Biochemist: The target is an Rv3235 family protein from Sinomonas, possibly just one domain: MPIASPTPRRLHAVGSDNERKWIAQLAGRITGAALEVLGGHRPVQQLAAWMPRDLLAALQLRASLSRKDTPGAAPELALIHRATTVLSSRATMIRPGIYEACAVASDQLRSRAVAMRLEYSRDSGWRVTALEIG

The starting design is a 64-residue minibinder: MVFEYFKDNGEELAERFEKQFRSLLLIFDLDDAADMLRGMMDSAGVDDDELFNEIVEKFKKEQN

Modelled complex:
Amino acid sequence: MPIASPTPRRLHAVGSDNERKWIAQLAGRITGAALEVLGGHRPVQQLAAWMPRDLLAALQLRASLSRKDTPGAAPELALIHRATTVLSSRATMIRPGIYEACAVASDQLRSRAVAMRLEYSRDSGWRVTALEIG
Amino acid sequence: MVFEYFKDNGEELAERFEKQFRSLLLIFDLDDAADMLRGMMDSAGVDDDELFNEIVEKFKKEQN
């Protein structure tokens, strides 16, 4: 059953491609989740495992400002899922354990580009260390 | 350094895979998170179906 790469250890050794694809997939999902926070459909705390406190605080602030512009929405109703579709994602290794990634996602109203840096640490695994939402 | 992510002894490595899997579950559904876990284990050179199943089944039991 060839779910794994035919030569996973060799791909891991030159294997930034498998890891790069894994990171690109992760970046796309993080992007979708972040845009759901901005839209009021995901509590920011669900990203706490992925982002340091300063990024969470910045995202929360942006989400709060966006809610002021959305008349009549209750916080509980804002948690109802709205479709967010990742249209593309890509990742580039800067050095072992550090990637820069970008993704484009759509929430049916508009498409947004998101850039992030992902870094590996022994204590936390992969985490976002920089985030820019266009 | 990529290979150094996974130089822990076997017990520490299993704990790191499970911890990362639980972080993935916050933003992926179960099937996608399990695929991501397998990809991570493959990248580390860990071909261990028992460990994979233990991590996934432990989470499933907690949902009941």

Where does it sit?

Structural biologist: Across a helical face bearing target W22, L26, R29 and W50, and neighboring strands and loops bearing Y120, R122 and W126. All structures and outcomes here are computed, without experimental confirmation. Each mutant is compared with the template, the best design so far.

Biochemist: Binder L24, in the first helix, rests against target W50. Tell me whether L to Y at position 24 leaves the binder holding the target more or less tightly than the template does.

Structural biologist: Much less tightly, by prediction. Y24 still meets W50, but the binder shifts, losing the contacts of its R16 with target R122 and its Q20 hydrogen bond to target W126. The longer, hydroxyl-tipped side chain may fit poorly.

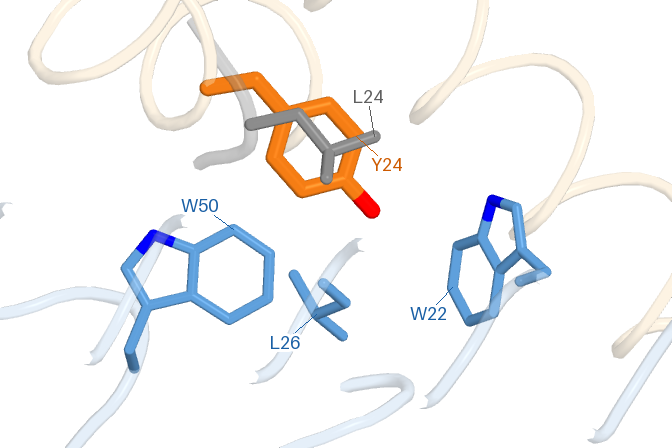
L to Y at 24 near target W22, L26 and W50, with the old side chain gray, the new orange and target residues blue. Here and below, any dashes link polar atoms that lie close in one sampled model; the text counts only contacts that most of the models share.

Biochemist: Binder E4, in a loop, has no stable contact; G39, in the second helix, grazes target W22. With E to D at position 4 and G to K at 39, should we expect improvement?

Structural biologist: Yes, improvement is expected, and this becomes the template. D4 brushes target R122 and K39 hydrogen-bonds to target Q25, although binder D32 loses its salt bridge to target R29. Neither substitution can take sole credit.

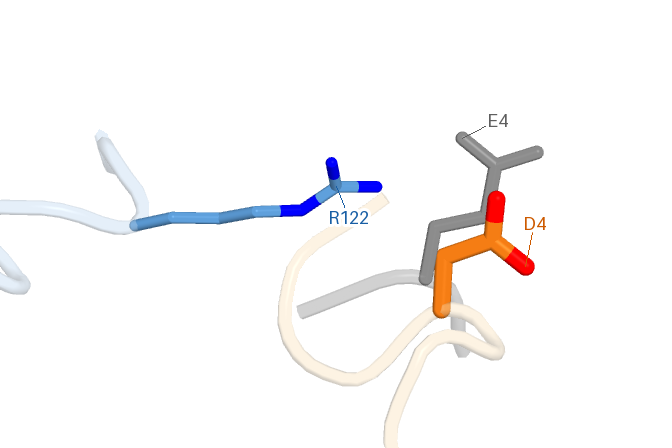
E to D at 4, beside target R122.

Biochemist: Briefly: D to W at position 47, a binder loop residue without lasting contacts, and binding?

Structural biologist: No predicted effect. The tryptophan finds no steady partner either, so its large surface probably goes unused.

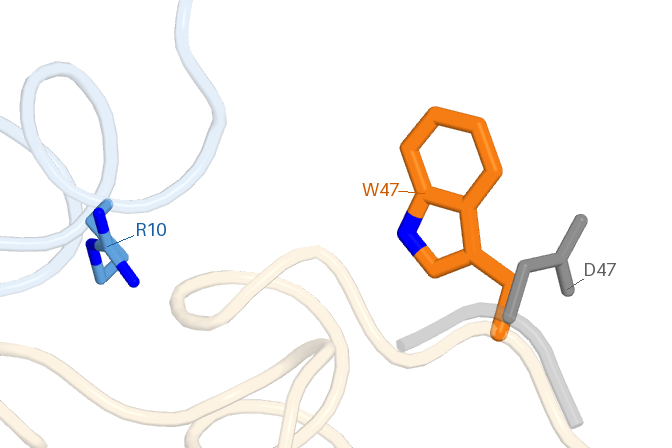
D to W at 47, with target R10.

Biochemist: Binder M36 lies against target W22, Q25 and L26; loop residue G45 skims target R10. What is the net effect of M to Q at position 36 with G to W at 45?

Structural biologist: A large predicted loss, with no reliable placement of the binder. A polar amide on a greasy patch could be responsible, as could bulk replacing a flexible glycine.

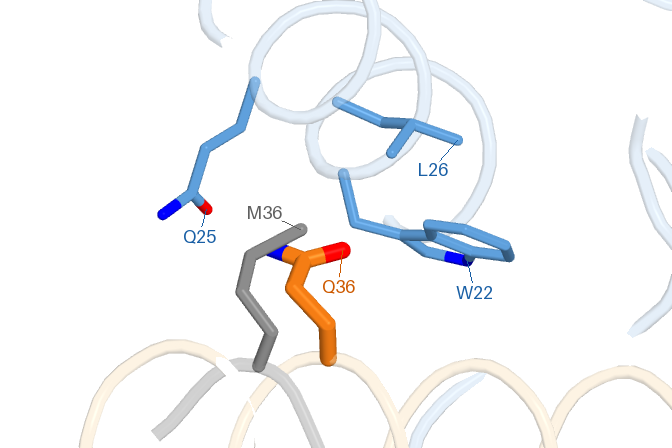
M to Q at 36, with target W22, Q25 and L26.

Biochemist: Binder R16, in the first helix, presses against target R122. Is R to M at position 16 better or worse?

Structural biologist: Better in the prediction, so it is carried forward. The binder repositions, laying M16 along target Y120, D123, S124 and G125, while binder M40 reaches target W126. Methionine plausibly removes repulsion between positive charges while keeping a long chain for packing.

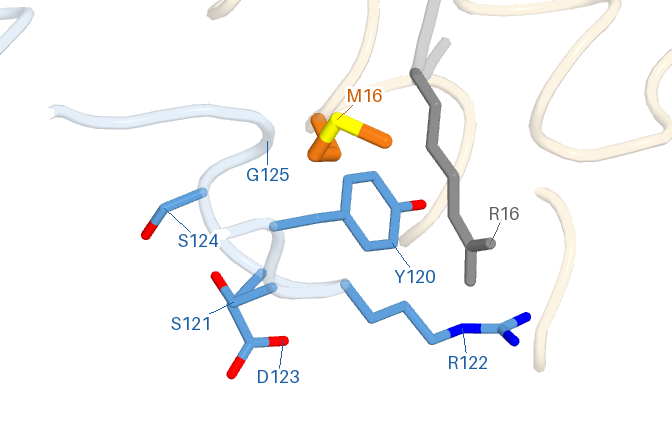
R to M at 16, with target Y120 through G125.

Biochemist: Binder S23 touches target W50 and hydrogen-bonds to it through the backbone. Should S to A at position 23 help?

Structural biologist: No, expect no meaningful change. Alanine keeps both interactions, suggesting the hydroxyl is dispensable.

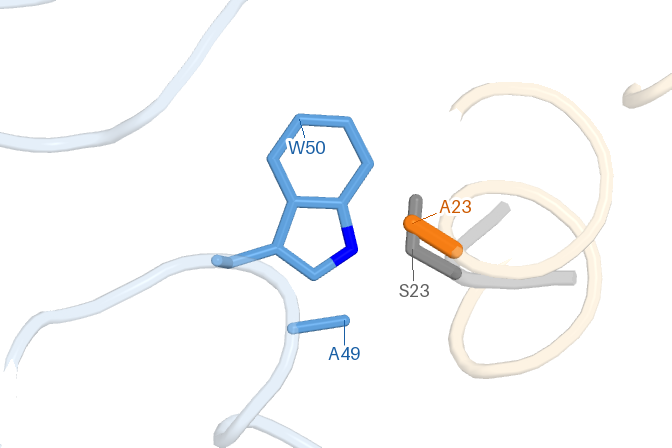
S to A at 23, with target A49 and W50.

Biochemist: Binder L24 and I27 both contact target W50, and I27 also meets target R29. What do L to W at position 24 and I to F at 27 do to binding?

Structural biologist: They are predicted to impair it severely, and no dependable pose emerges. Enlarging both side chains probably overcrowds the surface around W50.

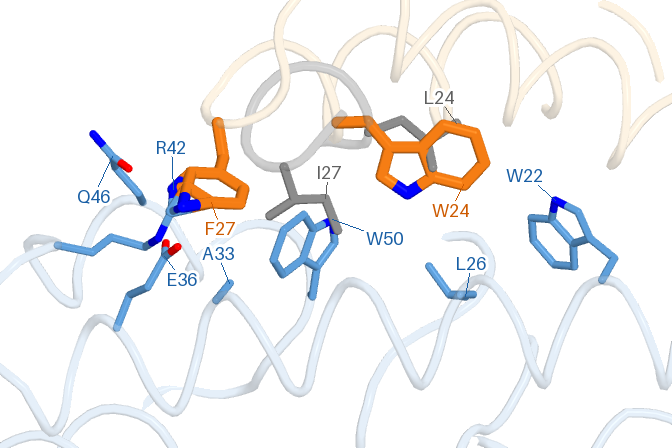
L to W at 24 and I to F at 27, with target residues including W22, L26 and W50.

Biochemist: Binder L24 sits on target W50, and A44 hardly reaches target Y120. What is the net effect of L to I at position 24 with A to I at 44?

Structural biologist: A large predicted loss. I24 keeps W50 and I44 grazes target R10 and E19, but the pose moves and binder I27 leaves target R29. Isoleucine branches close to the backbone, which might be awkward in either helix.

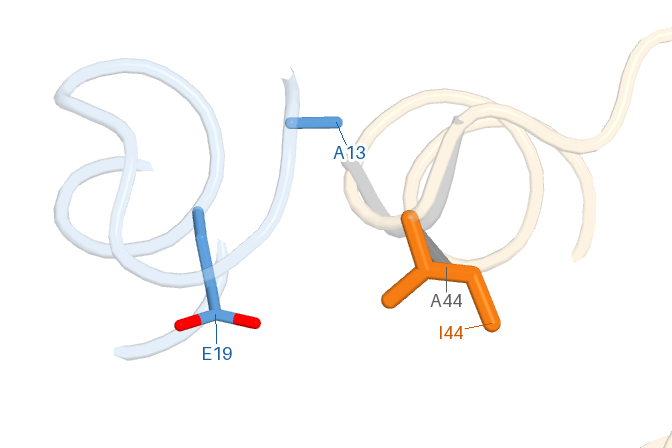
A to I at 44 near target A13 and E19, with the old binder overlaid on the new pose.

Biochemist: Binder M16 covers target Y120 and D123 through G125; K19 has no persistent partner. Are M to Q at position 16 and K to H at 19 better or worse together?

Structural biologist: Worse, as modelled. Q16 hydrogen-bonds to target Y120 and H19 to the target S124 backbone, but the binder shifts and its M40 leaves target W126. The new polar contacts may not repay the lost packing.

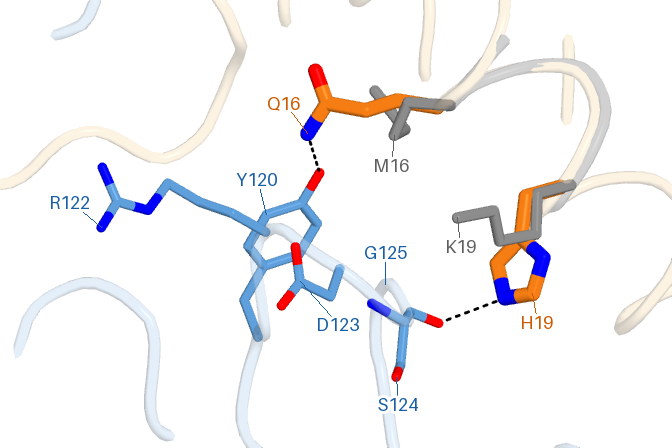
M to Q at 16 and K to H at 19 near target Y120 and R122 through G125, with the old binder overlaid on the new pose.

Biochemist: Binder L26 touches target Q46, and its backbone hydrogen-bonds to target R42. Should we expect a gain from L to K at position 26?

Structural biologist: No, expect little change. The pose adjusts and the Q46 contact goes, but the backbone bond survives, so the side chain seems secondary.

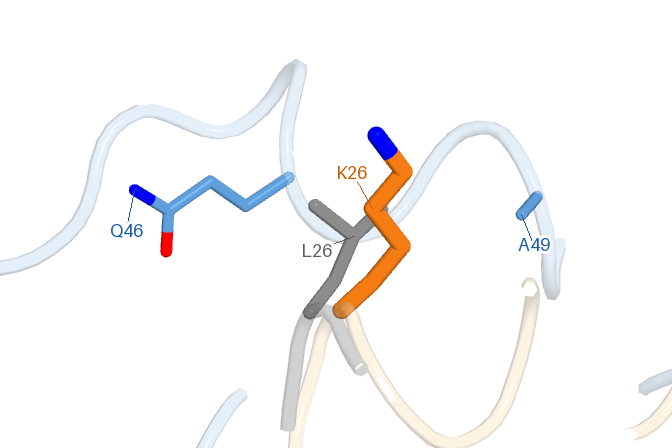
L to K at 26, with target Q46 and A49.

Biochemist: Binder S23 contacts target W50, and A44 skims target Y120. Briefly: S to T at position 23 plus A to I at 44?

Structural biologist: Predicted binding drops sharply. T23 keeps W50 and adds target A49, while I44 brushes target R10 and H12, but the shifted binder pulls its M16 off target D123 through G125. I44 has now appeared in two badly weakened mutants, making it a suspect, though never tested alone.

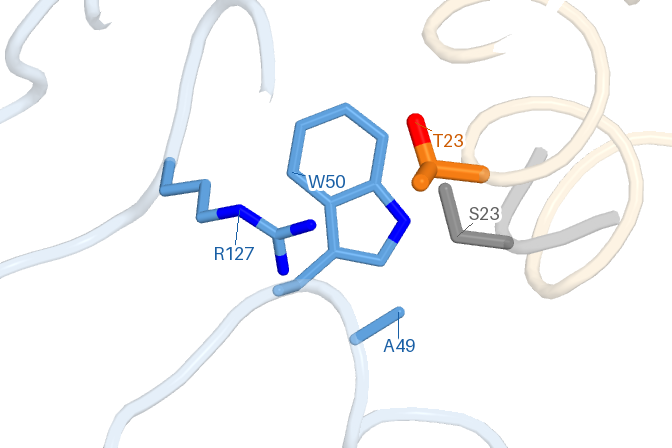
S to T at 23, with target A49, W50 and R127.

Biochemist: Binder I27 lies against target R29 and W50, with a backbone hydrogen bond to R29. What is the net effect of I to V at position 27?

Structural biologist: A predicted loss. The binder moves, and V27 contacts target R42 and L47 instead. One carbon shorter, valine may be unable to span the original partners.

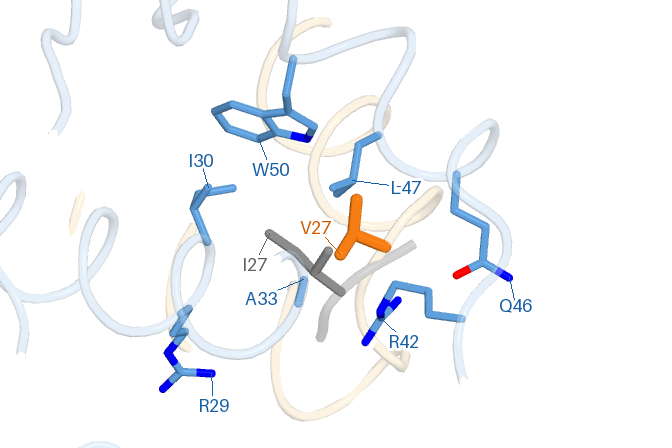
I to V at 27, with target residues including R29, R42, L47 and W50.

Biochemist: From that same position between target R29 and W50, is I to E at 27 better or worse?

Structural biologist: Far worse in the prediction, with no trustworthy pose. Despite the arginine nearby, burying a carboxylate against tryptophan is probably costly.

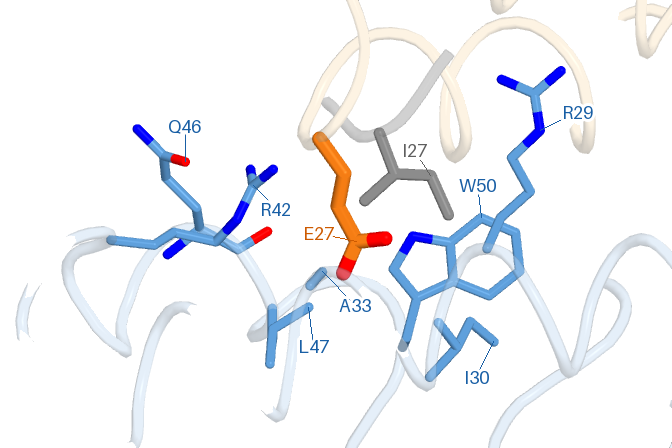
I to E at 27, with target residues including R29, I30 and W50.

Biochemist: Binder L24 contacts target W50; binder L26 contacts target R42 and Q46. Should L to F at position 24 with L to H at 26 improve things?

Structural biologist: No, expect about the same binding. F24 touches target L26 as well as W50, and H26 keeps the backbone bond to R42. A ring can apparently fit at 24, which points toward the hydroxyl as tyrosine's problem.

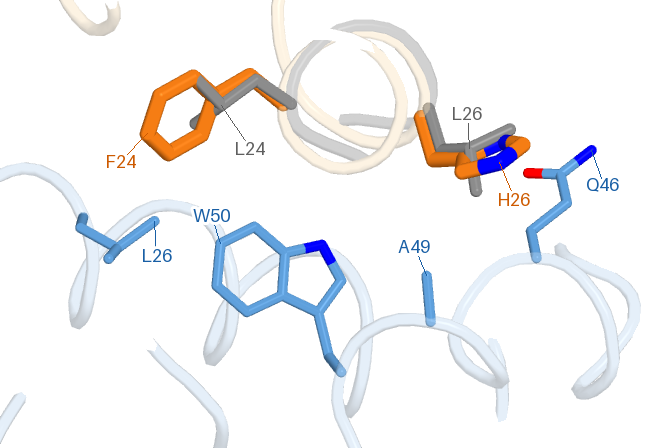
L to F at 24 and L to H at 26, with target L26, Q46, A49 and W50.

Biochemist: Binder Q20 nestles against target G125 and W126, hydrogen-bonding to the W126 backbone. How does Q to Y at position 20 affect binding?

Structural biologist: It greatly impairs predicted binding. Y20 only grazes W126, and binder M16 slides off target Y120, despite new salt bridges elsewhere. A rigid ring likely cannot reproduce glutamine's fit.

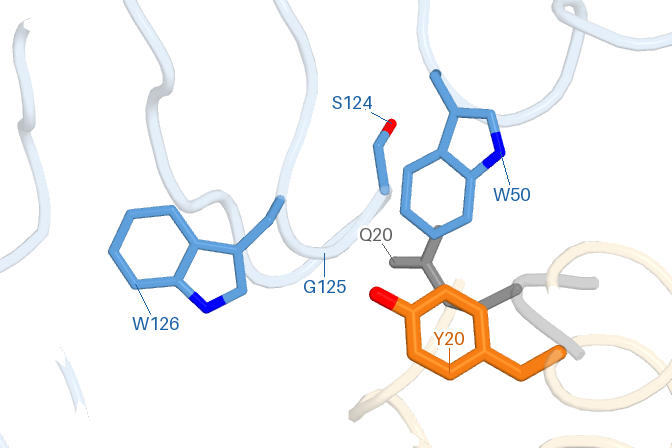
Q to Y at 20, with target W50, S124, G125 and W126.

Biochemist: Binder M40 touches target W22 and W126. What is the net effect of M to I at position 40?

Structural biologist: None is predicted. Isoleucine reaches both tryptophans, so either nonpolar side chain seems adequate.

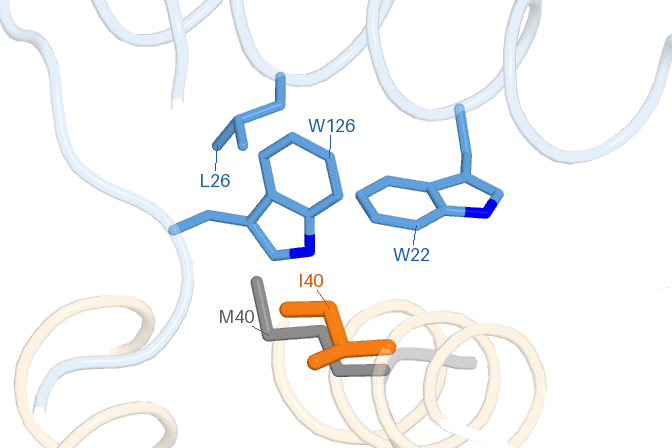
M to I at 40, with target W22, L26 and W126.

Biochemist: Binder loop residues F6 and K7 lack stable contacts. Is F to Y at position 6 with K to G at 7 better or worse?

Structural biologist: Better, by prediction, and both join the template. In a shifted pose, Y6 hydrogen-bonds to target E19 and W126 and leans on Y120, while G7 brushes target R122. Binder Y5 gains contacts with target E19, M93 and P96. The hydroxyl may anchor the loop while glycine lets it bend, but their contributions cannot be separated.

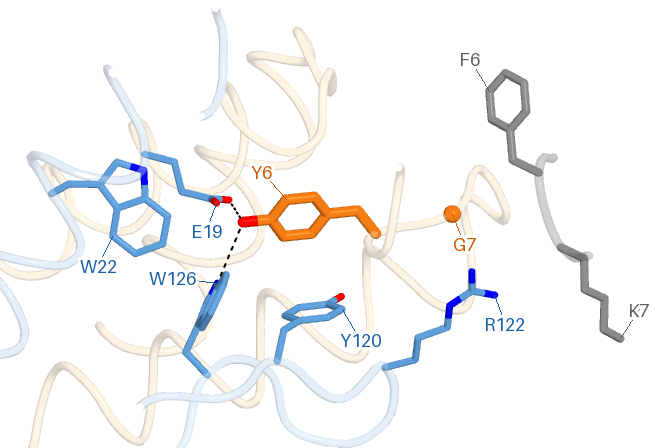
F to Y at 6 and K to G at 7 near target E19, Y120, R122 and W126, with the old binder overlaid on the new pose.

Biochemist: Binder F28 rests on target L26 and R29; K39 touches target W22 and hydrogen-bonds to Q25. Should F to L at position 28 with K to S at 39 help?

Structural biologist: No, expect no real change. L28 keeps R29 and S39 scarcely reaches W22, suggesting that neither the ring nor the lysine's bond is essential.

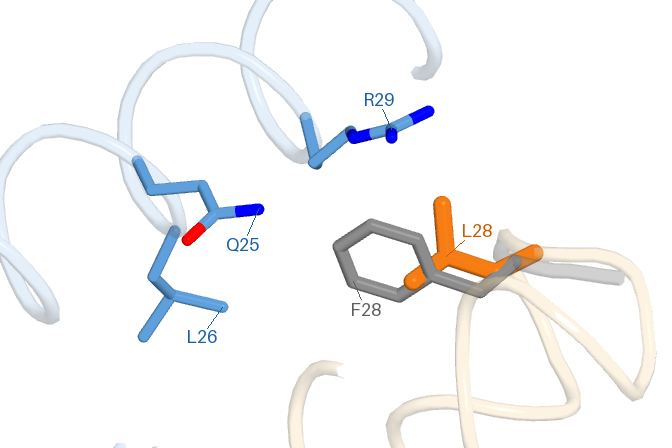
F to L at 28, with target Q25, L26 and R29.

Biochemist: Binder E12 lies against target R122, and Q20 against target G125 and W126. Briefly: E to N at position 12 plus Q to K at 20?

Structural biologist: Predicted binding suffers greatly. N12 loses R122; K20 touches target W50 and bonds to the target S124 and W126 backbones. The pose shifts, and binder Y5 leaves target M93 and P96. Removing an acid and adding a base near this arginine-bearing loop could each hurt.

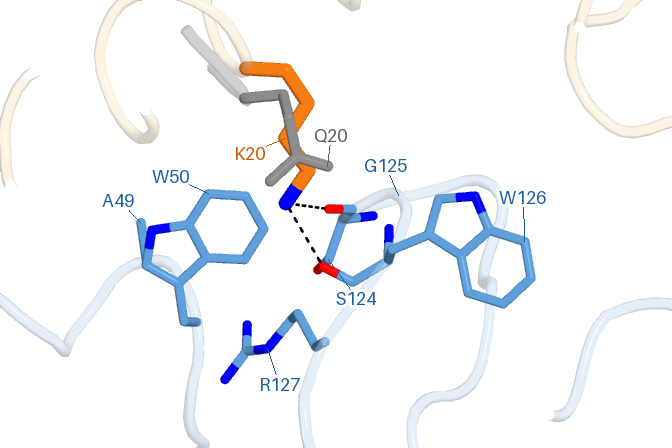
Q to K at 20, with target residues including W50, S124 and W126.

Biochemist: Which design is best overall?

Structural biologist: The one carrying D4, Y6, G7, M16 and K39, confidently modelled and predicted to bind far better than the start: MVFDYYGDNGEELAEMFEKQFRSLLLIFDLDDAADMLRKMMDSAGVDDDELFNEIVEKFKKEQN

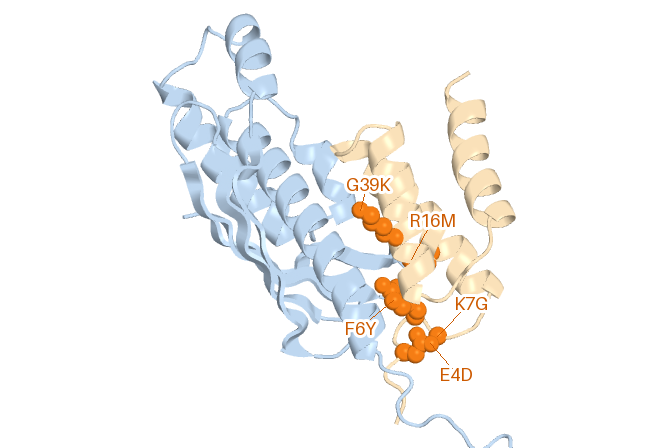
The final complex, target pale blue and binder pale orange, with side chains that differ from the start as orange spheres.

Biochemist: So what does this target want?

Structural biologist: The predictions favor binder tyrosines at 5 and 6 near target E19 and Y120, methionine at 16 rather than a positive charge beside target R122, and glutamine at 20 bonding to the target W126 backbone. Around target W50, they favor a small residue at binder 23, leucine or perhaps phenylalanine at 24, and isoleucine at 27. Target W22 appears to suit nonpolar partners: methionine at binder 36, and methionine or isoleucine at 40. Binder positions 26, 28, 39 and 47 look more forgiving. Avoid tyrosine at 20 or 24, shortening or acidifying 27 and, less certainly, isoleucine at 44.